# Designing a minibinder against a LexA family protein

The target is a LexA family protein from Pseudomonadota, possibly a single domain of it.

Target sequence: MPLISWVQAGQWAEISKNFDECDAEDWIPCPAGHSKDTFCLRVRGQSMFNPNGAPSFNEGEIIFVDPDRGADHRSCVIVRLDDEREATFKQLIIEGDKKLLHPLNPSWPEQWIYINGNATIMGTVIGKWVPV

Starting binder sequence: GKKEEFEFYFGEGELEKVKEAVEEVKELAKEENLDIKVEFIIELKDESEFEIVRKAFKDIDGVSVEFFKGEDSDYYYAKVIVEAKPKQ

Predicted starting complex, target first:
Amino acid sequence: MPLISWVQAGQWAEISKNFDECDAEDWIPCPAGHSKDTFCLRVRGQSMFNPNGAPSFNEGEIIFVDPDRGADHRSCVIVRLDDEREATFKQLIIEGDKKLLHPLNPSWPEQWIYINGNATIMGTVIGKWVPV
Amino acid sequence: GKKEEFEFYFGEGELEKVKEAVEEVKELAKEENLDIKVEFIIELKDESEFEIVRKAFKDIDGVSVEFFKGEDSDYYYAKVIVEAKPKQ
Repeated sequence: MPLISWVQAGQWAEISKNFDECDAEDWIPCPAGHSKDTFCLRVRGQSMFNPNGAPSFNEGEIIFVDPDRGADHRSCVIVRLDDEREATFKQLIIEGDKKLLHPLNPSWPEQWIYINGNATIMGTVIGKWVPV
Repeated sequence: GKKEEFEFYFGEGELEKVKEAVEEVKELAKEENLDIKVEFIIELKDESEFEIVRKAFKDIDGVSVEFFKGEDSDYYYAKVIVEAKPKQ
């Protein structure tokens, strides 16, 4: 699985079509079932750090993101807001007909982002590699 | 020896995919000549599924199963722990 940048993740649907092996920072084996366009990101920042339980994602951990895995209520997703080039990492919350993005970190400054056609889900986080 | 650790998430009804993933972990440990630990976290419908999961893995070397209830939720989980070595 290619370890890519957050900018590449935001454009992955187009980039993956012509992706060269040397375009990735690294290549990481995935020990679980995944789609062919699955990619890796290095966790950046603390928005998905959950001191109170699981799941939790620490800065420096490597996440596996599957573009073909459907996102459900409480899925951890890689999402690009329409006005941004980079993807971001949040939990998807579905309440009736409303979709919201939520950081797992209860201390994060922005707790809720309303999604109303202004976002593209780039993929669902299916797992992580924990550096020892 | 060098050890790689992973965590993967599965939903209700995906037990067969977890069984396949367990075999893939064992093969990866051989191919990479590495000790590999993977924790598969499976969301369950209810407590009745605990025994189903336990039976599915009871005779598989290097596999253990733990059960827990999610903090601040009514969700039930199985943690399938695979510890694979190159010579298993």

Every structure and binding outcome here comes from computation, and none has been measured.

Candidate 1. Our model estimates that E71N leaves binding about level with the starting design, which remains the template, the best design so far. In a binder loop, E71 only grazes the target's N52, and asparagine does the same. So light a contact probably gains little from a neutral amide in place of the acid.

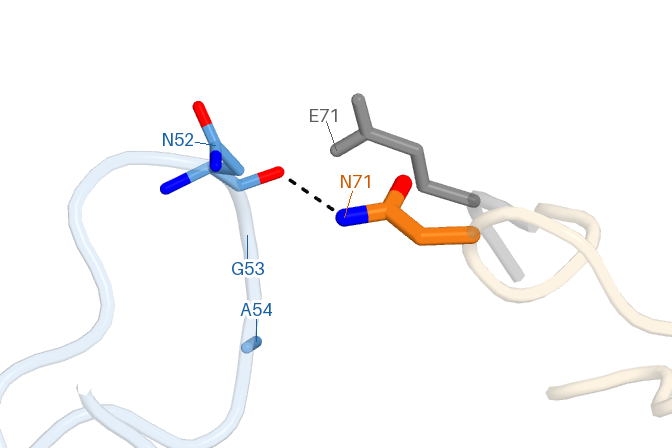
E71N beside the target's N52, G53 and A54, with the old side chain gray, the new one orange and target residues blue. Only one of the repeated predictions is pictured each time, with dashes for its possible hydrogen bonds; the text goes by what most predictions agree on, which may be fewer bonds.

Candidate 2. Carrying G11R, the binder improves on the template in predicted binding. Glycine has no side chain, and at this loop position it makes no lasting contact. Arginine is long and rich in hydrogen-bond donors, and it bonds to the target's S75 and the backbone of H73. That added reach likely explains the gain, and G11R joins the template.

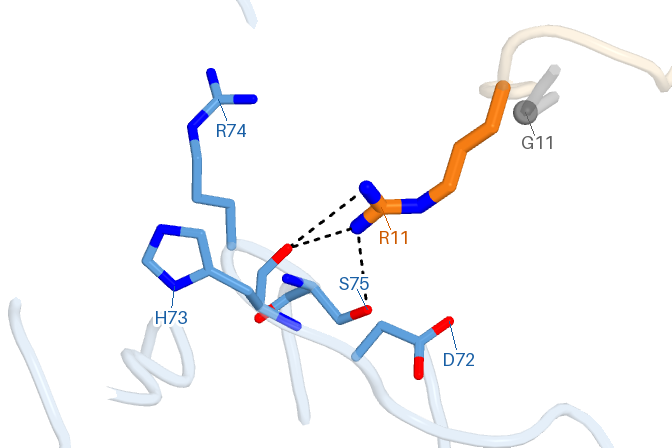
G11R with the target's D72, H73, R74 and S75.

Candidate 3. With E5K and F8Y in place, the binder is expected to bind far worse, and both are dropped. Its loop residue 5 keeps a backbone hydrogen bond to the target's V130, while its packing shifts from V132 to V130. On the binder's first strand, F8 rests against the target's C30, P31, A32, F64, I126 and G127. Tyrosine loses F64, and the binder's L28 loses the target's P29. A hydroxyl may sit badly in this nonpolar patch, but the charge reversal at position 5 could also be responsible.

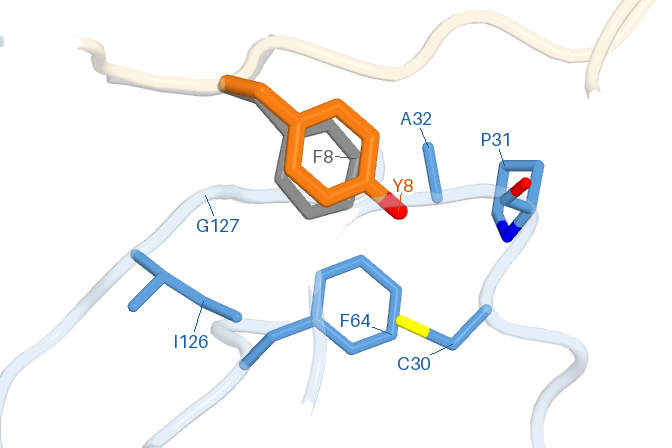
F8Y with the target's C30, P31, A32, F64, I126 and G127.

Candidate 4. Against the template, L28F with Y75W is predicted to give a similar binder, so neither is kept. On the binder's first helix, L28 lies against the target's P29 and P31, and phenylalanine adds C30. At binder loop position 75, tryptophan leans on the target's R74 just as tyrosine does. Together the larger side chains seem to fit without offering any advantage.

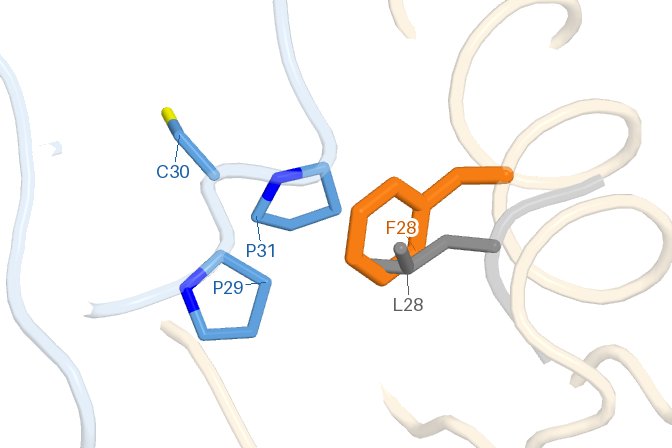
L28F with the target's P29, C30 and P31.

Candidate 5. Our model estimates that F6W weakens binding, so the template stands. F6, on the binder's first strand, nestles against the target's P31, F64 and W129. Tryptophan keeps these partners, adds packing on P29 and hydrogen-bonds to its backbone. Meanwhile, the binder's F8 loses the target's I126, and L28 loses P29. The bigger ring may disturb its neighbors, although the contacts alone do not settle the cause.

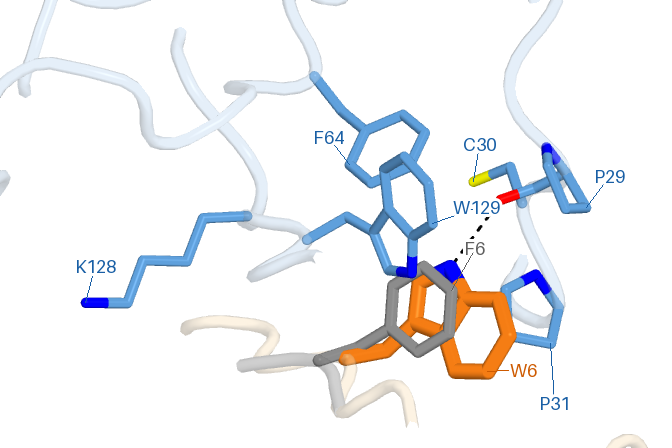
F6W with the target's P29, P31, F64 and W129.

Candidate 6. Carrying F6I and E43L, the binder falls far below the template in predicted binding, and both swaps are discarded. The model cannot place it on the target with confidence, so there are no new contacts to read. Isoleucine removes the flat ring that meets the target's P31, F64 and W129. Leucine, on the binder's second strand, removes the charge that pairs with the target's R74. Either loss, or both, could account for the result.

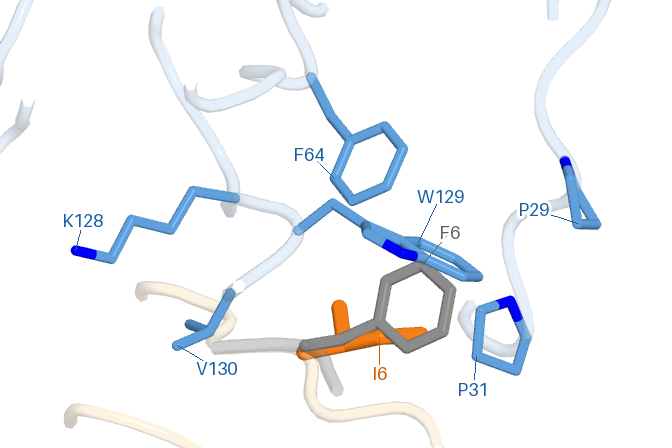
F6I with the target's P31, F64 and W129.

Candidate 7. With E24D in place, the binder is expected to bind about the same, and the template keeps E24. From the binder's first helix, glutamate hydrogen-bonds to the backbone of the target's G33. Aspartate, shorter by a carbon, misses that bond and merely brushes P31, which suggests that the bond contributes little.

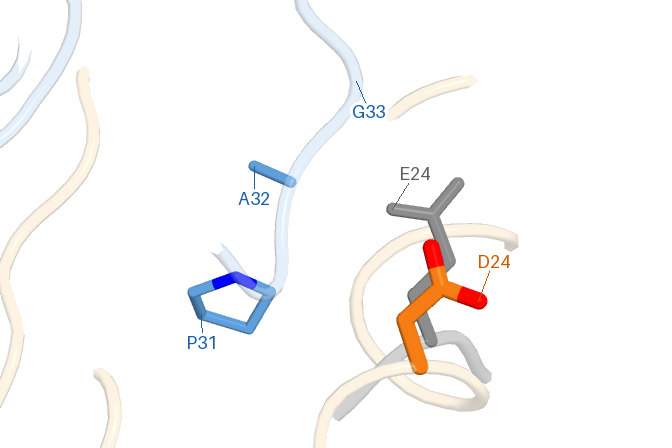
E24D with the target's P31, A32 and G33.

Candidate 8. Against the template, E4Y with Y9M is predicted to make a poorer binder, and neither is retained. In a binder loop, E4 touches and hydrogen-bonds to the target's W129. Tyrosine packs against W129 and P29 but lacks the bond. On the first strand, Y9 covers the target's P55, F57, I126 and G127. Methionine keeps P55, F57 and the backbone bond to I126, but trades packing on I126 and G127 for V125. The binder's L28 also loses P29. A flexible chain may cover this surface less well than a ring, though neither swap is tested alone.

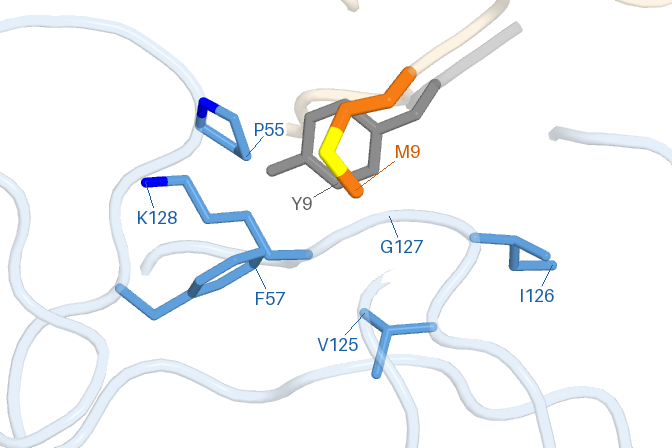
Y9M with the target's P55, F57, V125, I126 and G127.

Candidate 9. Our model estimates that E24Q makes little difference to binding, so the template is unchanged. Glutamine has glutamate's length without its charge. It gives up the bond to the target's G33 and only skims P31, A32 and G33. Together with E24D, this suggests that the interface does not depend on that bond.

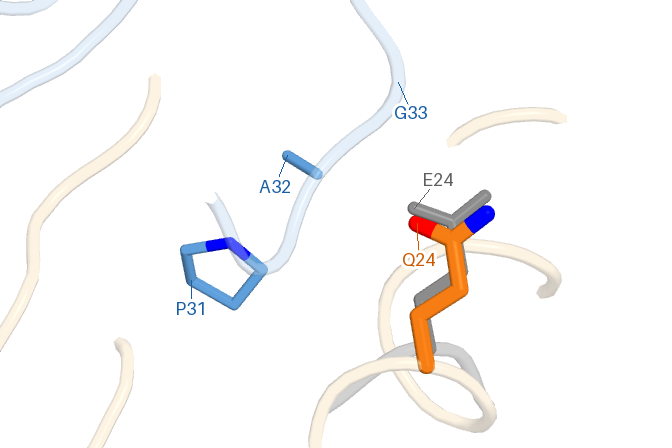
E24Q with the target's P31, A32 and G33.

Candidate 10. Carrying E5F and F8R, the binder is weaker than the template in predicted binding, and both are set aside. F5 keeps the backbone bond to the target's V130 and packs there instead of on V132. R8 retains only A32 and I126 from the phenylalanine's patch. It bonds to the backbone of G33 but brings its positive charge near the target's R69. Elsewhere, the binder's F6 gains G127 and K128, E4 loses its bond to W129, and L28 loses P29. Charge repulsion is a reasonable suspect, but once again position 5 changes too.

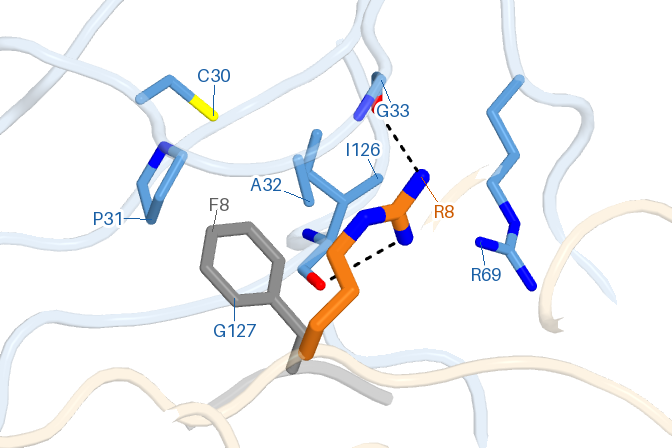
F8R with the target's A32, G33, R69 and I126.

Candidate 11. With E5K and Y9F in place, the binder is expected to bind worse, so the template holds. F9 reproduces the tyrosine's contacts, including the backbone bond to the target's I126. K5 keeps its backbone bond to V130 but no longer packs on V132, while the binder's E24 and L28 lose G33 and P29, respectively. Suspicion falls on E5K, which also appears in candidate 3, though a role for the missing hydroxyl cannot be excluded.

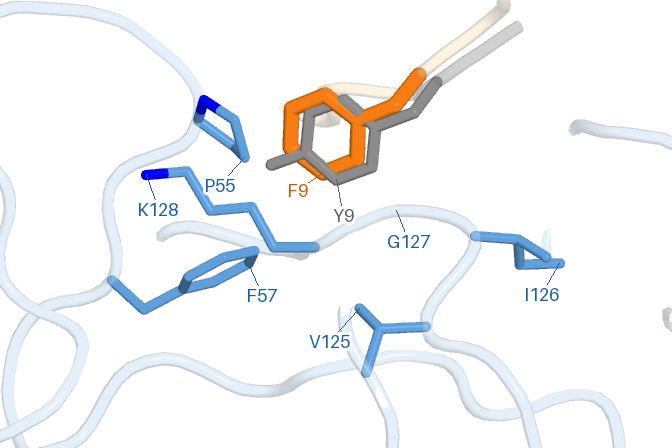
Y9F with the target's P55, F57, I126 and G127.

Candidate 12. Against the template, E14I is predicted to yield a far poorer binder, and E14 stays. This binder loop residue forms a salt bridge with the target's R69 in the starting design, though it only grazes R69 in the template. Isoleucine finds no stable partner. So faint a contact does not explain so large a drop. Perhaps the negative charge helps at a distance, or the branched, nonpolar replacement unsettles the loop.

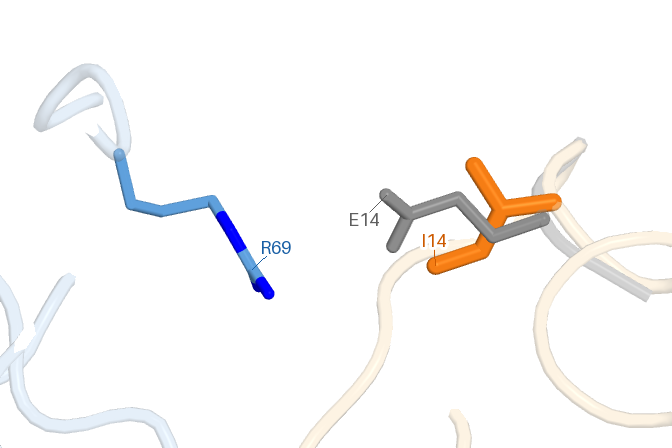
E14I with the target's R69.

Candidate 13. Our model estimates that F8V leaves binding roughly unchanged, and the template keeps F8. Of the broad patch that phenylalanine covers, valine reaches only the target's A32. Those lost contacts evidently cost little, so lost packing at position 8 is a weak explanation for candidates 3 and 10. Added polarity there, or the accompanying swaps at position 5, fits better.

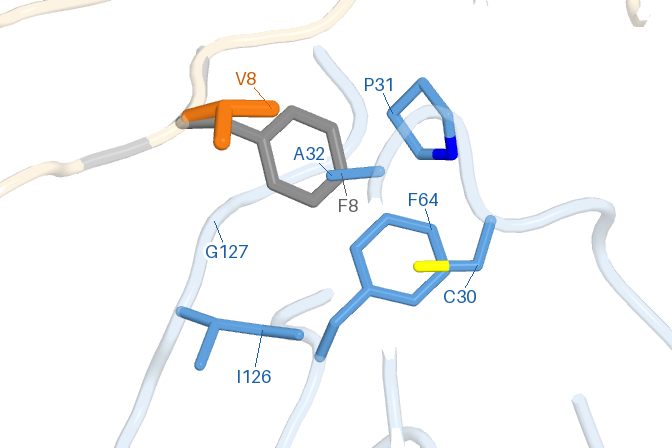
F8V with the target's C30, P31, A32, F64, I126 and G127.

Candidate 14. Carrying F6W and F8W, the binder roughly matches the template in predicted binding, and neither is adopted. W6 again adds packing and a hydrogen bond at the target's P29, which the binder's L28 again loses. W8 keeps all of phenylalanine's partners, including I126. Since F6W alone is predicted to hurt, W8 appears to compensate. Holding I126 is unlikely to be the whole reason, because V8 does without it.

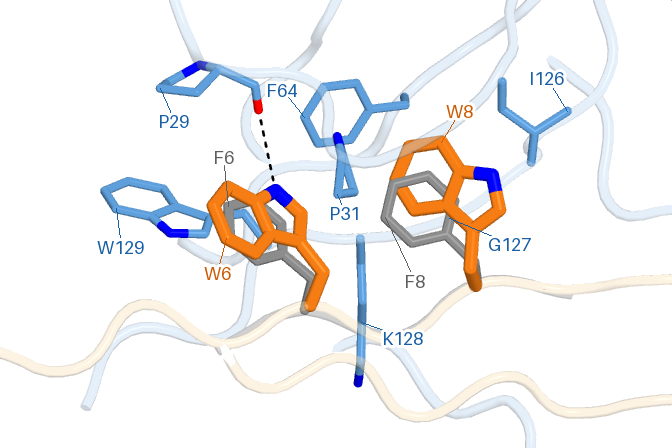
F6W and F8W with the target's P29, P31, F64, I126, G127 and W129.

Candidate 15. With K3L in place, the binder is expected to bind better. In the loop at the binder's N-terminus, K3 scarcely reaches the target's V132, whereas leucine settles against P29. The neighbors adjust: the binder's E4 trades its earlier contacts with W129 for a backbone hydrogen bond to it, E5 packs on V130, and F8 loses I126. A nonpolar side chain suits a proline ring and may help seat this end of the chain. K3L enters the template.

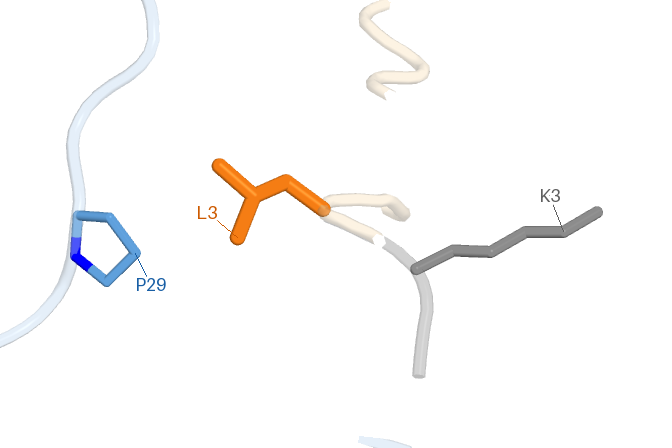
K3L with the target's P29, the old binder laid onto the new pose.

Candidate 16. Against the template, G70N with E71K is predicted to give a better binder. G70 has no lasting contact, but asparagine packs against the target's G53 and A54 and hydrogen-bonds to the backbone of A54. E71 by now rests on the target's N52, and lysine keeps that contact while adding a backbone-to-backbone bond. The pair seems to fasten this binder loop to a target loop. Both are carried forward, and neither can be credited alone.

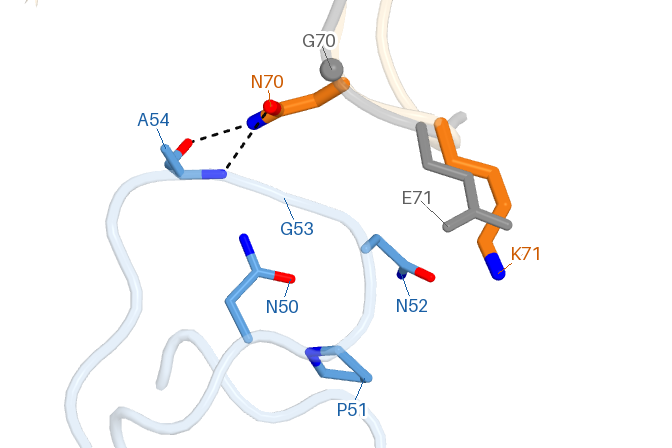
G70N and E71K with the target's N52, G53 and A54.

Candidate 16 is the best design overall. It carries K3L, G11R, G70N and E71K, and is predicted to bind far better than the starting design, with a confidently modelled interface.

Final binder sequence: GKLEEFEFYFREGELEKVKEAVEEVKELAKEENLDIKVEFIIELKDESEFEIVRKAFKDIDGVSVEFFKNKDSDYYYAKVIVEAKPKQ

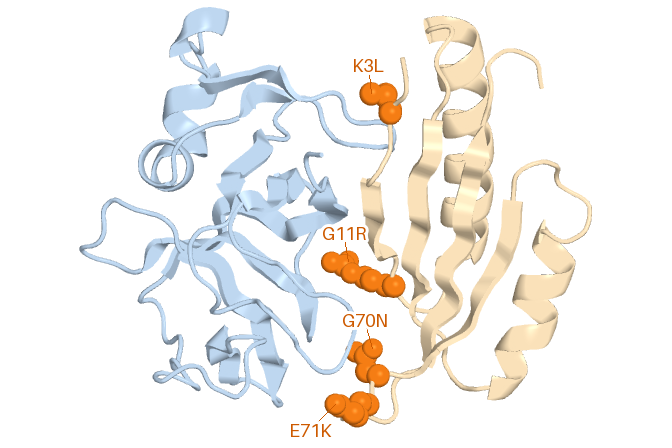
The final complex, with the target pale blue, the binder pale orange and side chains that differ from the start as orange spheres.

The predictions favor a binder that runs a strand along the target's I126 to V130, held by backbone hydrogen bonds from binder positions 5, 7 and 9. Alongside these, they favor phenylalanine at position 6, against the target's P31, F64 and W129, and tyrosine at 9, against P55 and F57. Position 8 tolerates a smaller nonpolar side chain, and position 24 tolerates losing its hydrogen bond.

The predicted gains come from the binder's loops. Leucine at 3 covers the target's P29, and N70 with K71 engages its N52 to A54. Arginine at 11 suits a polar patch: in the final model it bonds to the target's S75 and the backbone of G70 and forms a salt bridge with D72, despite lying near the positive R69. The binder's E14 and E43 pair with the target's R69 and R74, and its Y75 and Y77 also hold R74.

The predictions argue against isoleucine at 14 and against tryptophan at 6 on its own. Less certainly, since these swaps come in pairs, they discourage replacing E5 or E43, removing the ring at 6 or 9, and putting a hydroxyl or positive charge at 8.